Side-chain changes in a minibinder against a pentapeptide repeat protein

A tyrosine stands out among the loops of this site on a pentapeptide repeat-containing protein from an Acidobacteriota bacterium, offering both an aromatic face and a hydrogen-bonding hydroxyl.

The target sequence was: MRFQGDLRGRHFSGRDFSGAVFEAADLYRANFAGTNLEGARFTNCYAAEAVFEKTNCARLIATKTNFYRANFHGADLSDVLLWSCVLAGADLRGATLRRATLTLDCNSFEELRLDRSASVELAYLFGRARSPHRQGWLDIVGERDLARLERVFQR

The starting 81-residue minibinder was: MTRREKERLARRVIYAPDDEDMLRELPKLDLDQLFFVMGTILKRLYAPDISPEERERLRRRYEIFFRYLHRRQREEFAARR

Predicted starting complex, target first:
């Protein structure tokens, strides 16, 4: 299933869009709350203020997509790949980010809205040895907590 | 455009002498190139070897760049309607 063009404010809620492809779509304030977007693909989309509350975003791939101030509250972002995306101002409270592929050096993460759980998961993802920002996240989480998180997220 | 050419372009933008020089270059770029520049700025901004002075300068420059990218994307999608 393939989507493009003007989809501003569109209500996708309550439906199954697993594997759907959104390409060059204007998704400003589009509503995906409670949908299934597992394995969906977003490329060159404008999804500012879009709603992904409690959405299954597992294995979602997004590139060159703007999620400025998008609502991911309670979303499942496990195994997502985000490359060259804007996530500034996004609400990640209650979101699951296990095994996500996202980095500070390829995505914008300024002013995220976080709870403790989301903060810990992000700190783990950015604190991995291959992350250039490990020290900054160790200052937030602490080495003992990072080691404990590694055991949890490596399962 | 090759990766090397994109890297030269990104450096020209992020190391422009002042903010006005950067803003003069940005309209010449398409969205794909703008997203490439975003990644280059962020890669340098969060590099472990960056000095506090360079980080603050790039942070301010990134804020201006981000505002431009966000507005530019809105305008391009509006033009497609």
């Amino acid at each position: 299933m393939r989507f493009q063009g003007d989809l501003r404010g569109r209500h996708f809620s309550g439906r199954d869009f697993s594997g759907a492809v959104f390409e060059a779509a204007d998704l400003y304030r589009a509503n995906f709350a409670g949908t299934n977007l597992e394995g969906a693909r977003f490329t060159n989309c404008y999804a500012a203020e879009a709603v992904f509350e409690k959405t299954n975003c597992a294995r979602l791939i997004a590139t060159k997509t703007n999620f400025y101030r998008a609502n991911f509250h309670g979303a499942d972002l496990s195994d997502v790949l985000l490359w060259s995306c804007v996530l500034a101002g996004a609400d990640l409270r209650g979101a699951t980010l296990r095994r996500a592929t996202l980095t500070l050096d390829c995505n914008s993460f300024e002013e995220l809205r976080l709870d403790r759980s989301a903060s810990v998961e992000l700190a783990y993802l950015f604190g991995r040895a291959r992350s250039p920002h490990r020290q900054g996240w160790l200052d937030i989480v602490g080495e003992r907590d990072l080691a404990r998180l590694e055991r949890v997220f490596q399962r | 455009m090759t990766r090397r050419e994109k890297e030269r372009l990104a450096r020209r933008v992020i190391y422009a002498p002042d903010d006005e020089d950067m803003l003069r270059e940005l309209p010449k770029l398409d969205l794909d190139q703008l997203f490439f520049v975003m990644g280059t700025i962020l890669k340098r901004l969060y590099a472990p070897d960056i000095s506090p002075e360079e980080r603050e300068r790039l942070r301010r420059r990134y804020e201006i760049f981000f505002r431009y990218l966000h507005r530019r994307q809105r305008e391009e999608f509006a033009a497609r309607r």

All structures and binding effects here were computed, and experiments might show something different.

That tyrosine, target Y46, lay against H70, Q73, R74 and F77 of binder helix 4. Binder helix 3 ran from target K64, past S84, to L104 and H133, which met the binder's own Y46. Each step mutated the running best, initially this design. Mutated positions always belong to the binder.

Step 1. D32W, F35V, K43L and R80A were made together. D32 had formed a salt bridge with target K64, F35 had covered target K64 and S84, K43 had met target D105, and R80 had grazed target A24. The set was predicted to be harmful and was dropped. The binder could not be placed reliably, perhaps because helix 3 lost both a charge pair and an aromatic contact.

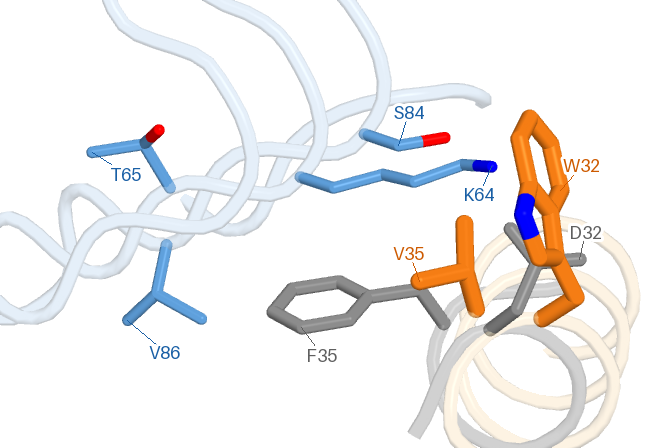
F35V and D32W are overlaid on the earlier pose near target K64, S84 and V86, with old side chains gray, new ones orange and target residues blue. Dashes in these pictures mark polar contacts in a single prediction; the discussion ignores those that don't recur across predictions.

Step 2. H70D changed a histidine that hydrogen-bonded to target Y46 and N66 and touched Y68, while R81N changed an arginine paired with target D26 but close to positive R8. The pair was predicted to be neutral and was not adopted. D70 preserved the hydrogen bonds, and N81 touched only target D6. Relief of repulsion may have offset the lost salt bridge.

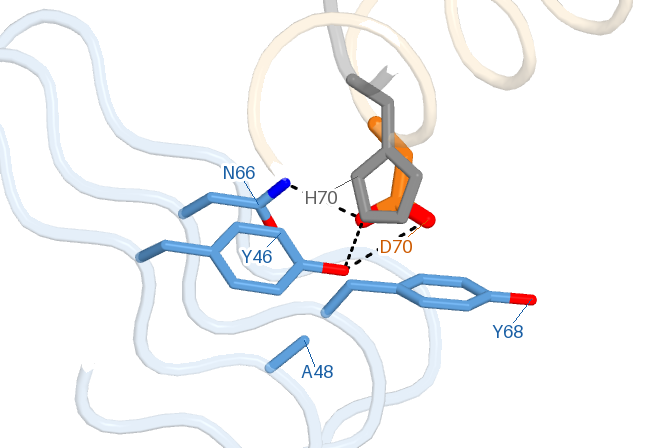
H70D is shown with target Y46, N66 and Y68.

Step 3. F35W, G39D, R74K and R81N altered residues that lay, respectively, on target K64 and S84, marginally near D105, against Y46, and beside D6, R8 and D26. Predicted to be beneficial, this variant became the running best. W35 additionally reached target T65, C85 and V86, and K74 stayed on target Y46. D39 and N81 hydrogen-bonded to target S84 and D26, respectively. The broader ring and new polar bonds plausibly contributed, though none was tested alone.

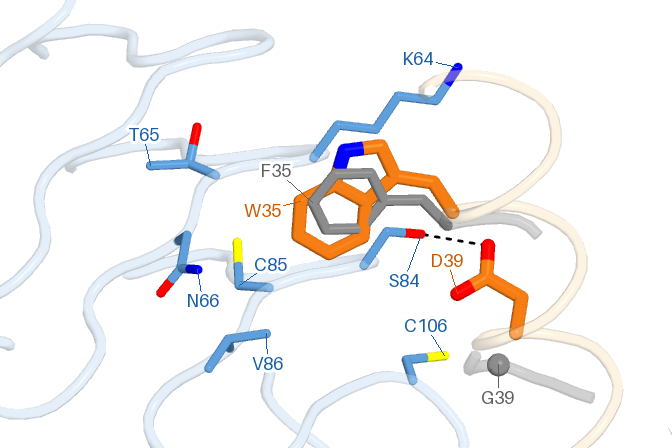
F35W and G39D are shown with target K64, T65, S84, C85 and V86.

Step 4. The mutations were D39N, Y46E, I50V and F66L. D39 had bonded to target S84, and binder Y46 had touched target L104, D105, H133 and G136. I50 lacked a lasting partner, while F66 covered target Y68, V86 and A88. The variant was predicted to be deleterious and was discarded. N39 kept its bond and E46 bonded to target S131 and H133, but L66 made only glancing contact, so lost packing may have outweighed the polar gains.

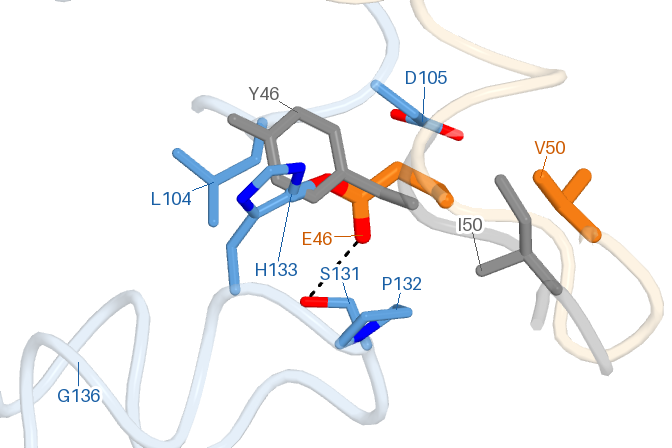
Y46E and I50V are shown with target L104, S131 and H133.

Step 5. D32E lengthened the partner of target K64, and F66Y added a hydroxyl to the ring on target Y68, V86 and A88. The pair was predicted to be harmful and was rejected. The salt bridge vanished, and Y66 left target Y68 and V86 for E110, suggesting that even conservative changes could upset the local geometry.

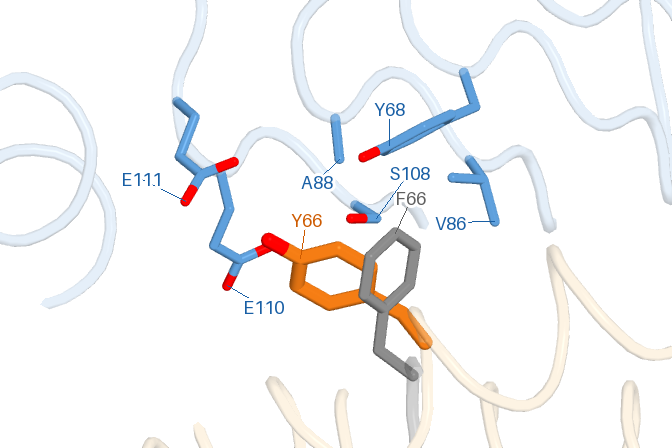
F66Y is shown with target Y68, V86, A88 and E110.

Step 6. M38H replaced a methionine resting on target S84, and Y62F trimmed a tyrosine that bonded to target S108 and touched E110. These were predicted to be helpful and entered the running best. H38 met target N107 and took over the hydrogen bond to S108, against which F62 now rested. Binder D39 and L42 also gained target C106, so helix 3 may have seated more closely.

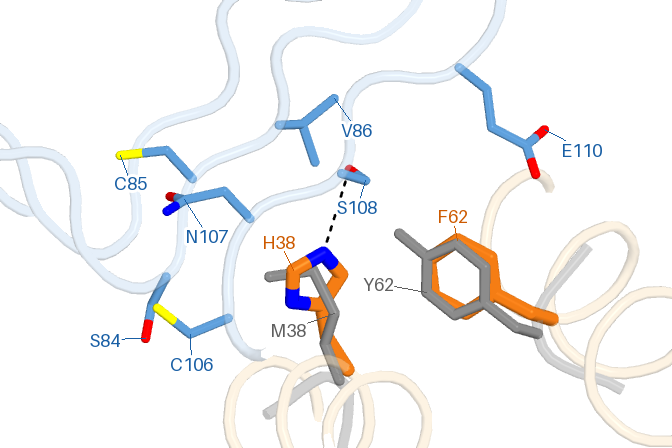
M38H and Y62F are shown with target S84, N107, S108 and E110.

Step 7. Q73N shortened a helix 4 residue that touched target Y46 and bonded to N66, while F77M replaced the ring among target A24, A25, D26, C45 and Y46. The pair, predicted to be strongly deleterious, was dropped. No dependable arrangement emerged, possibly because this patch needed glutamine's reach, phenylalanine's flat face or both.

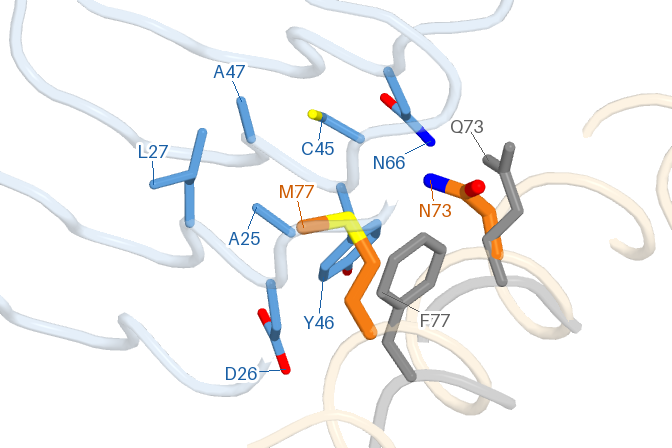
F77M and Q73N are overlaid on the earlier pose near target D26, Y46 and N66.

Step 8. H38Q and Y46H changed the residues meeting target N107 and S108, and target L104 and G136, respectively. They were predicted to be very harmful and were not kept. Q38 bonded instead to the backbone of target C85, and H46 to that of target L104. Binder D39 lost target C106 and binder L42 lost target S108, so loosening along that loop was a likely cost.

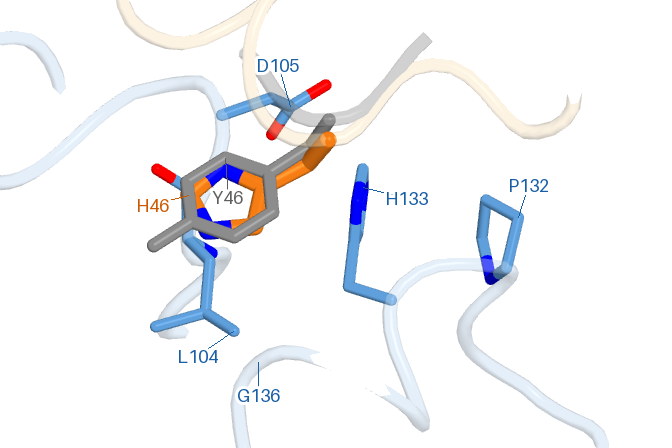
Y46H is shown with target L104, H133 and G136.

Step 9. L31N, Y46L, F66Y and F77L spanned both contact helices. L31 had skimmed target N44, and the aromatic residues had occupied the patches around target L104, V86 and Y46, respectively. The set was predicted to be severely deleterious and was discarded. Its placement was uncertain, perhaps because several packing surfaces changed at once.

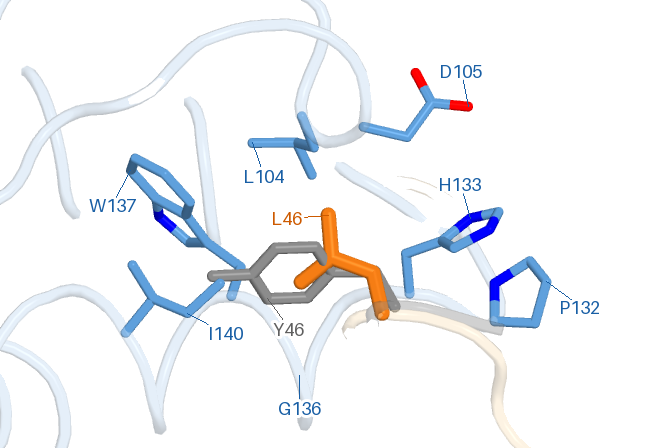
Y46L is shown with target L104, H133 and G136.

Step 10. L42K, Y46W, A78L and R80S came together. L42 had lain along target D105 to S108 and binder Y46 on target L104 and G136, while A78 and R80 were peripheral. Predicted to be very harmful, the variant was rejected. No trustworthy complex was obtained, although burying a charge at position 42 was one plausible cause.

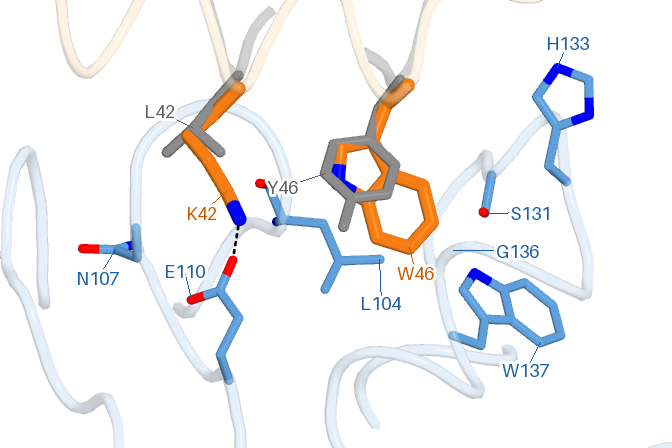
Y46W and L42K are shown with target L104, N107 and H133.

Step 11. L31I altered a faint contact with target N44, and L42F enlarged the leucine along target D105 to S108. The pair was predicted to be strongly deleterious and was dropped. I31 remained marginal, but F42 moved to target T103, the binder shifted, and H38 lost target N107 and S108. The ring was probably too bulky for the leucine's niche.

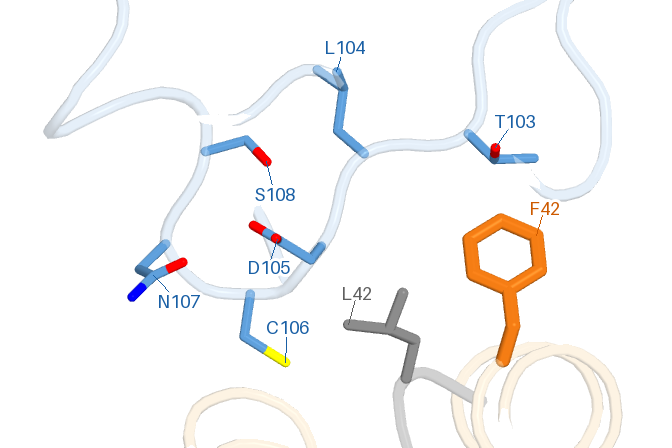
L42F is shown with target T103, D105, N107 and S108.

Step 12. D39E, K43E, F62L and E63P changed residues facing target S84 and C106, D105, S108, and E110, respectively. The combination was predicted to be highly harmful and was set aside. The binder shifted, E39 lacked the bond to target S84, E43 disengaged, and binder D32 lost its salt bridge. Repulsion from target D105 or a proline distorting helix 4 could have contributed.

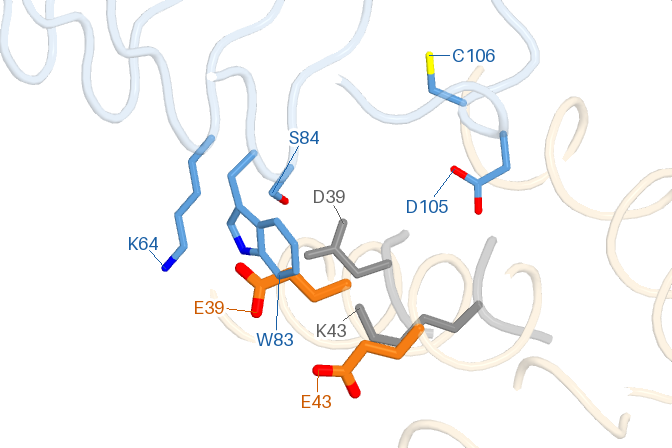
D39E and K43E are shown with target K64, S84 and D105.

Step 13. D32E, F62T and N81W replaced the partners of target K64, S108 and the D6, R8 and D26 patch, while R80L changed a residue skirting target A24 and N44. The set was predicted to be severely deleterious and was not retained. Without a credible placement, contacts could not explain this, though E32 had already lacked the salt bridge in step 5.

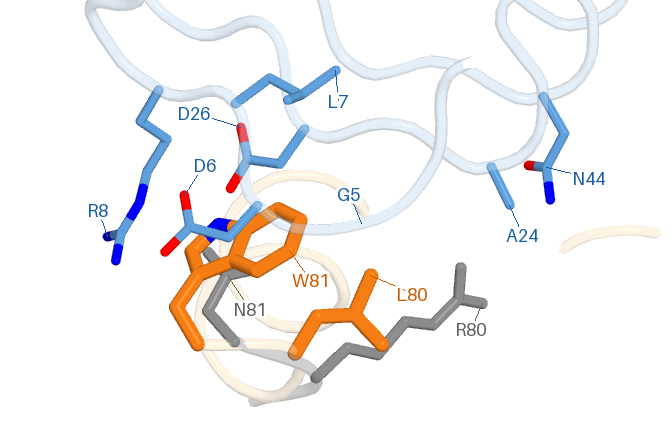
N81W and R80L are overlaid on the earlier pose near target D6, R8 and D26.

Step 14. L31F and R80H changed fringe residues near target N44, Y46W enlarged the ring on target L104 and G136, and N81Y replaced the partner of target D26. This variant was predicted to be very harmful and was dropped. W46 and Y81 kept those partners, but binder F66, K74 and F77 lost target A88, Y46 and C45, respectively. Added bulk at the edges may have lifted helix 4.

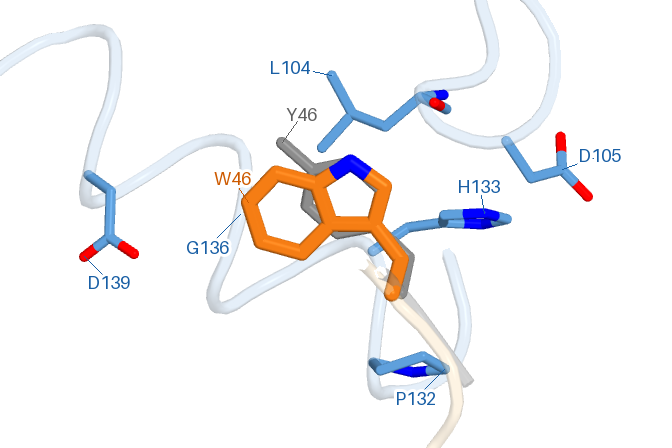
Y46W is shown with target L104, H133 and G136.

Step 15. Y46Q, R67K, L69M and H70D were combined. Binder Y46 had touched target L104 and G136, R67 and L69 had no persistent partners, and H70 had met target Y46, N66 and Y68. The set was predicted to be beneficial and gave a new running best. Q46 lay against target L104, D105 and H133, and D70 bonded to target Y46 and N66. Binder R55 gained a salt bridge with target D139, and binder K74 reached target Y28. Since H70D belonged to a neutral pair in step 2, the flexible glutamine may have mattered, but it was not isolated.

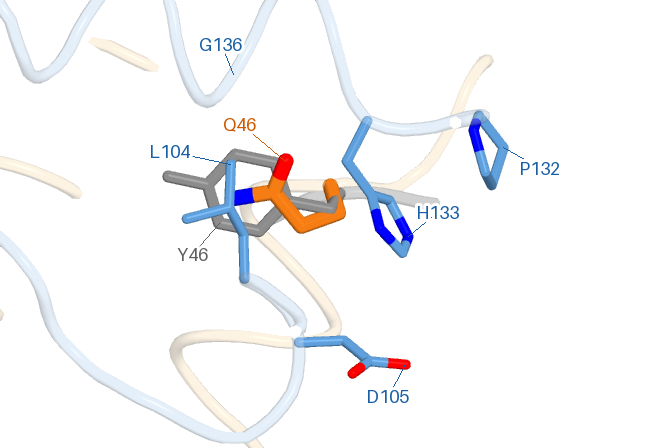
Y46Q is shown with target L104, D105 and H133.

Step 16. K43E and A78L changed residues lightly brushing target D105 and target R8 and D26, respectively. Alongside them, F66L replaced the ring on target Y68, V86 and A88, and N81A the amide bonded to target D26. Predicted to be strongly deleterious, the set was discarded. L78 reached target R8, but L66 retained only target V86 and A81 lost the hydrogen bond. Those losses, and an acid near target D105, may explain the result.

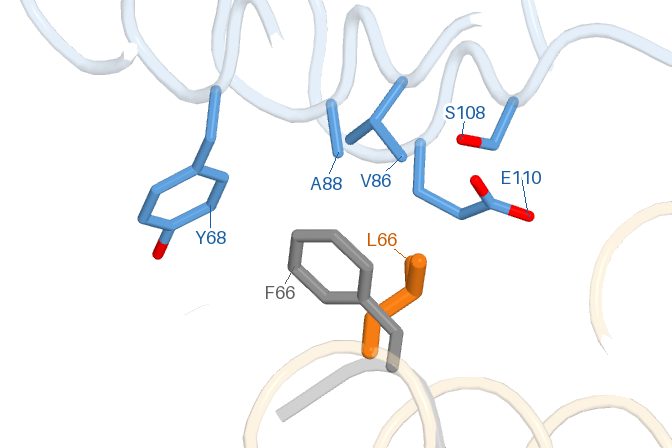
F66L is shown with target Y68, V86 and A88.

Step 17. F66L again replaced the ring on target Y68, V86 and A88, now with M69F at a position lacking a regular partner. The pair was predicted to be helpful and was carried forward. L66 touched target V86 and S108, and F69 joined it on V86, although binder Q73 lost its hydrogen bond to target N66. The new ring, one helical turn away, may have supplied packing that the earlier F66L variants lacked.

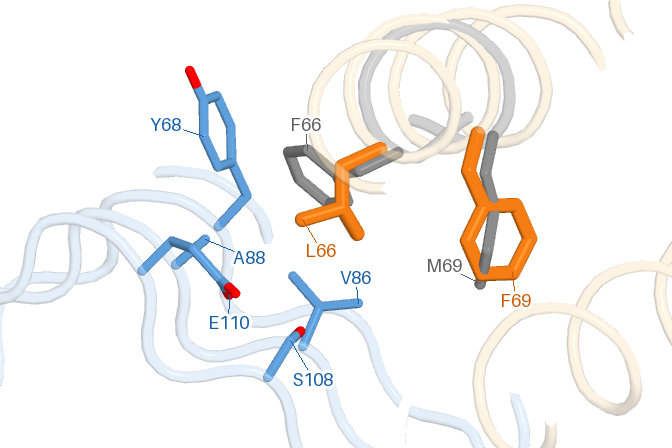
F66L and M69F are shown with target Y68, V86 and S108.

Step 17 gave the overall best design, predicted to be far better than the start and modelled with a confident interface: MTRREKERLARRVIYAPDDEDMLRELPKLDLDQLWFVHDTILKRLQAPDISPEERERLRRRFEIFLKYFDRRQKEEFAARN

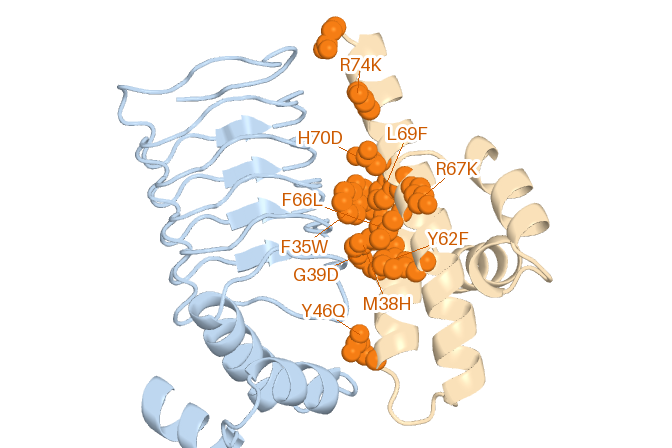
The final complex is shown with the target pale blue, the binder pale orange and side chains that differ from the start as orange spheres.

On binder helix 3, the predictions favored a short acid at 32 for target K64 and a broad aromatic at 35 over target S84 to V86. Histidine at 38 and aspartate at 39 supplied hydrogen bonds to target S108 and S84. Leucine at 42 fitted along target D105 to S108, followed by lysine at 43 beside target D105 and glutamine at 46 near target L104 and H133.

On helix 4, they favored hydrophobic F62, L66 and F69 around target V86 and S108. Target Y46 was enclosed by polar D70, Q73 and K74 and aromatic F77, while the binder's terminal N81 offered a small amide to target D26.

The predictions disfavored variants with glutamate at 32, 39 or 43, charge or extra bulk at 42, tryptophan at 46, tyrosine at 66, no ring at 77, or a large ring at 81. Because mutations always came in groups, each preference remains an inference from combinations.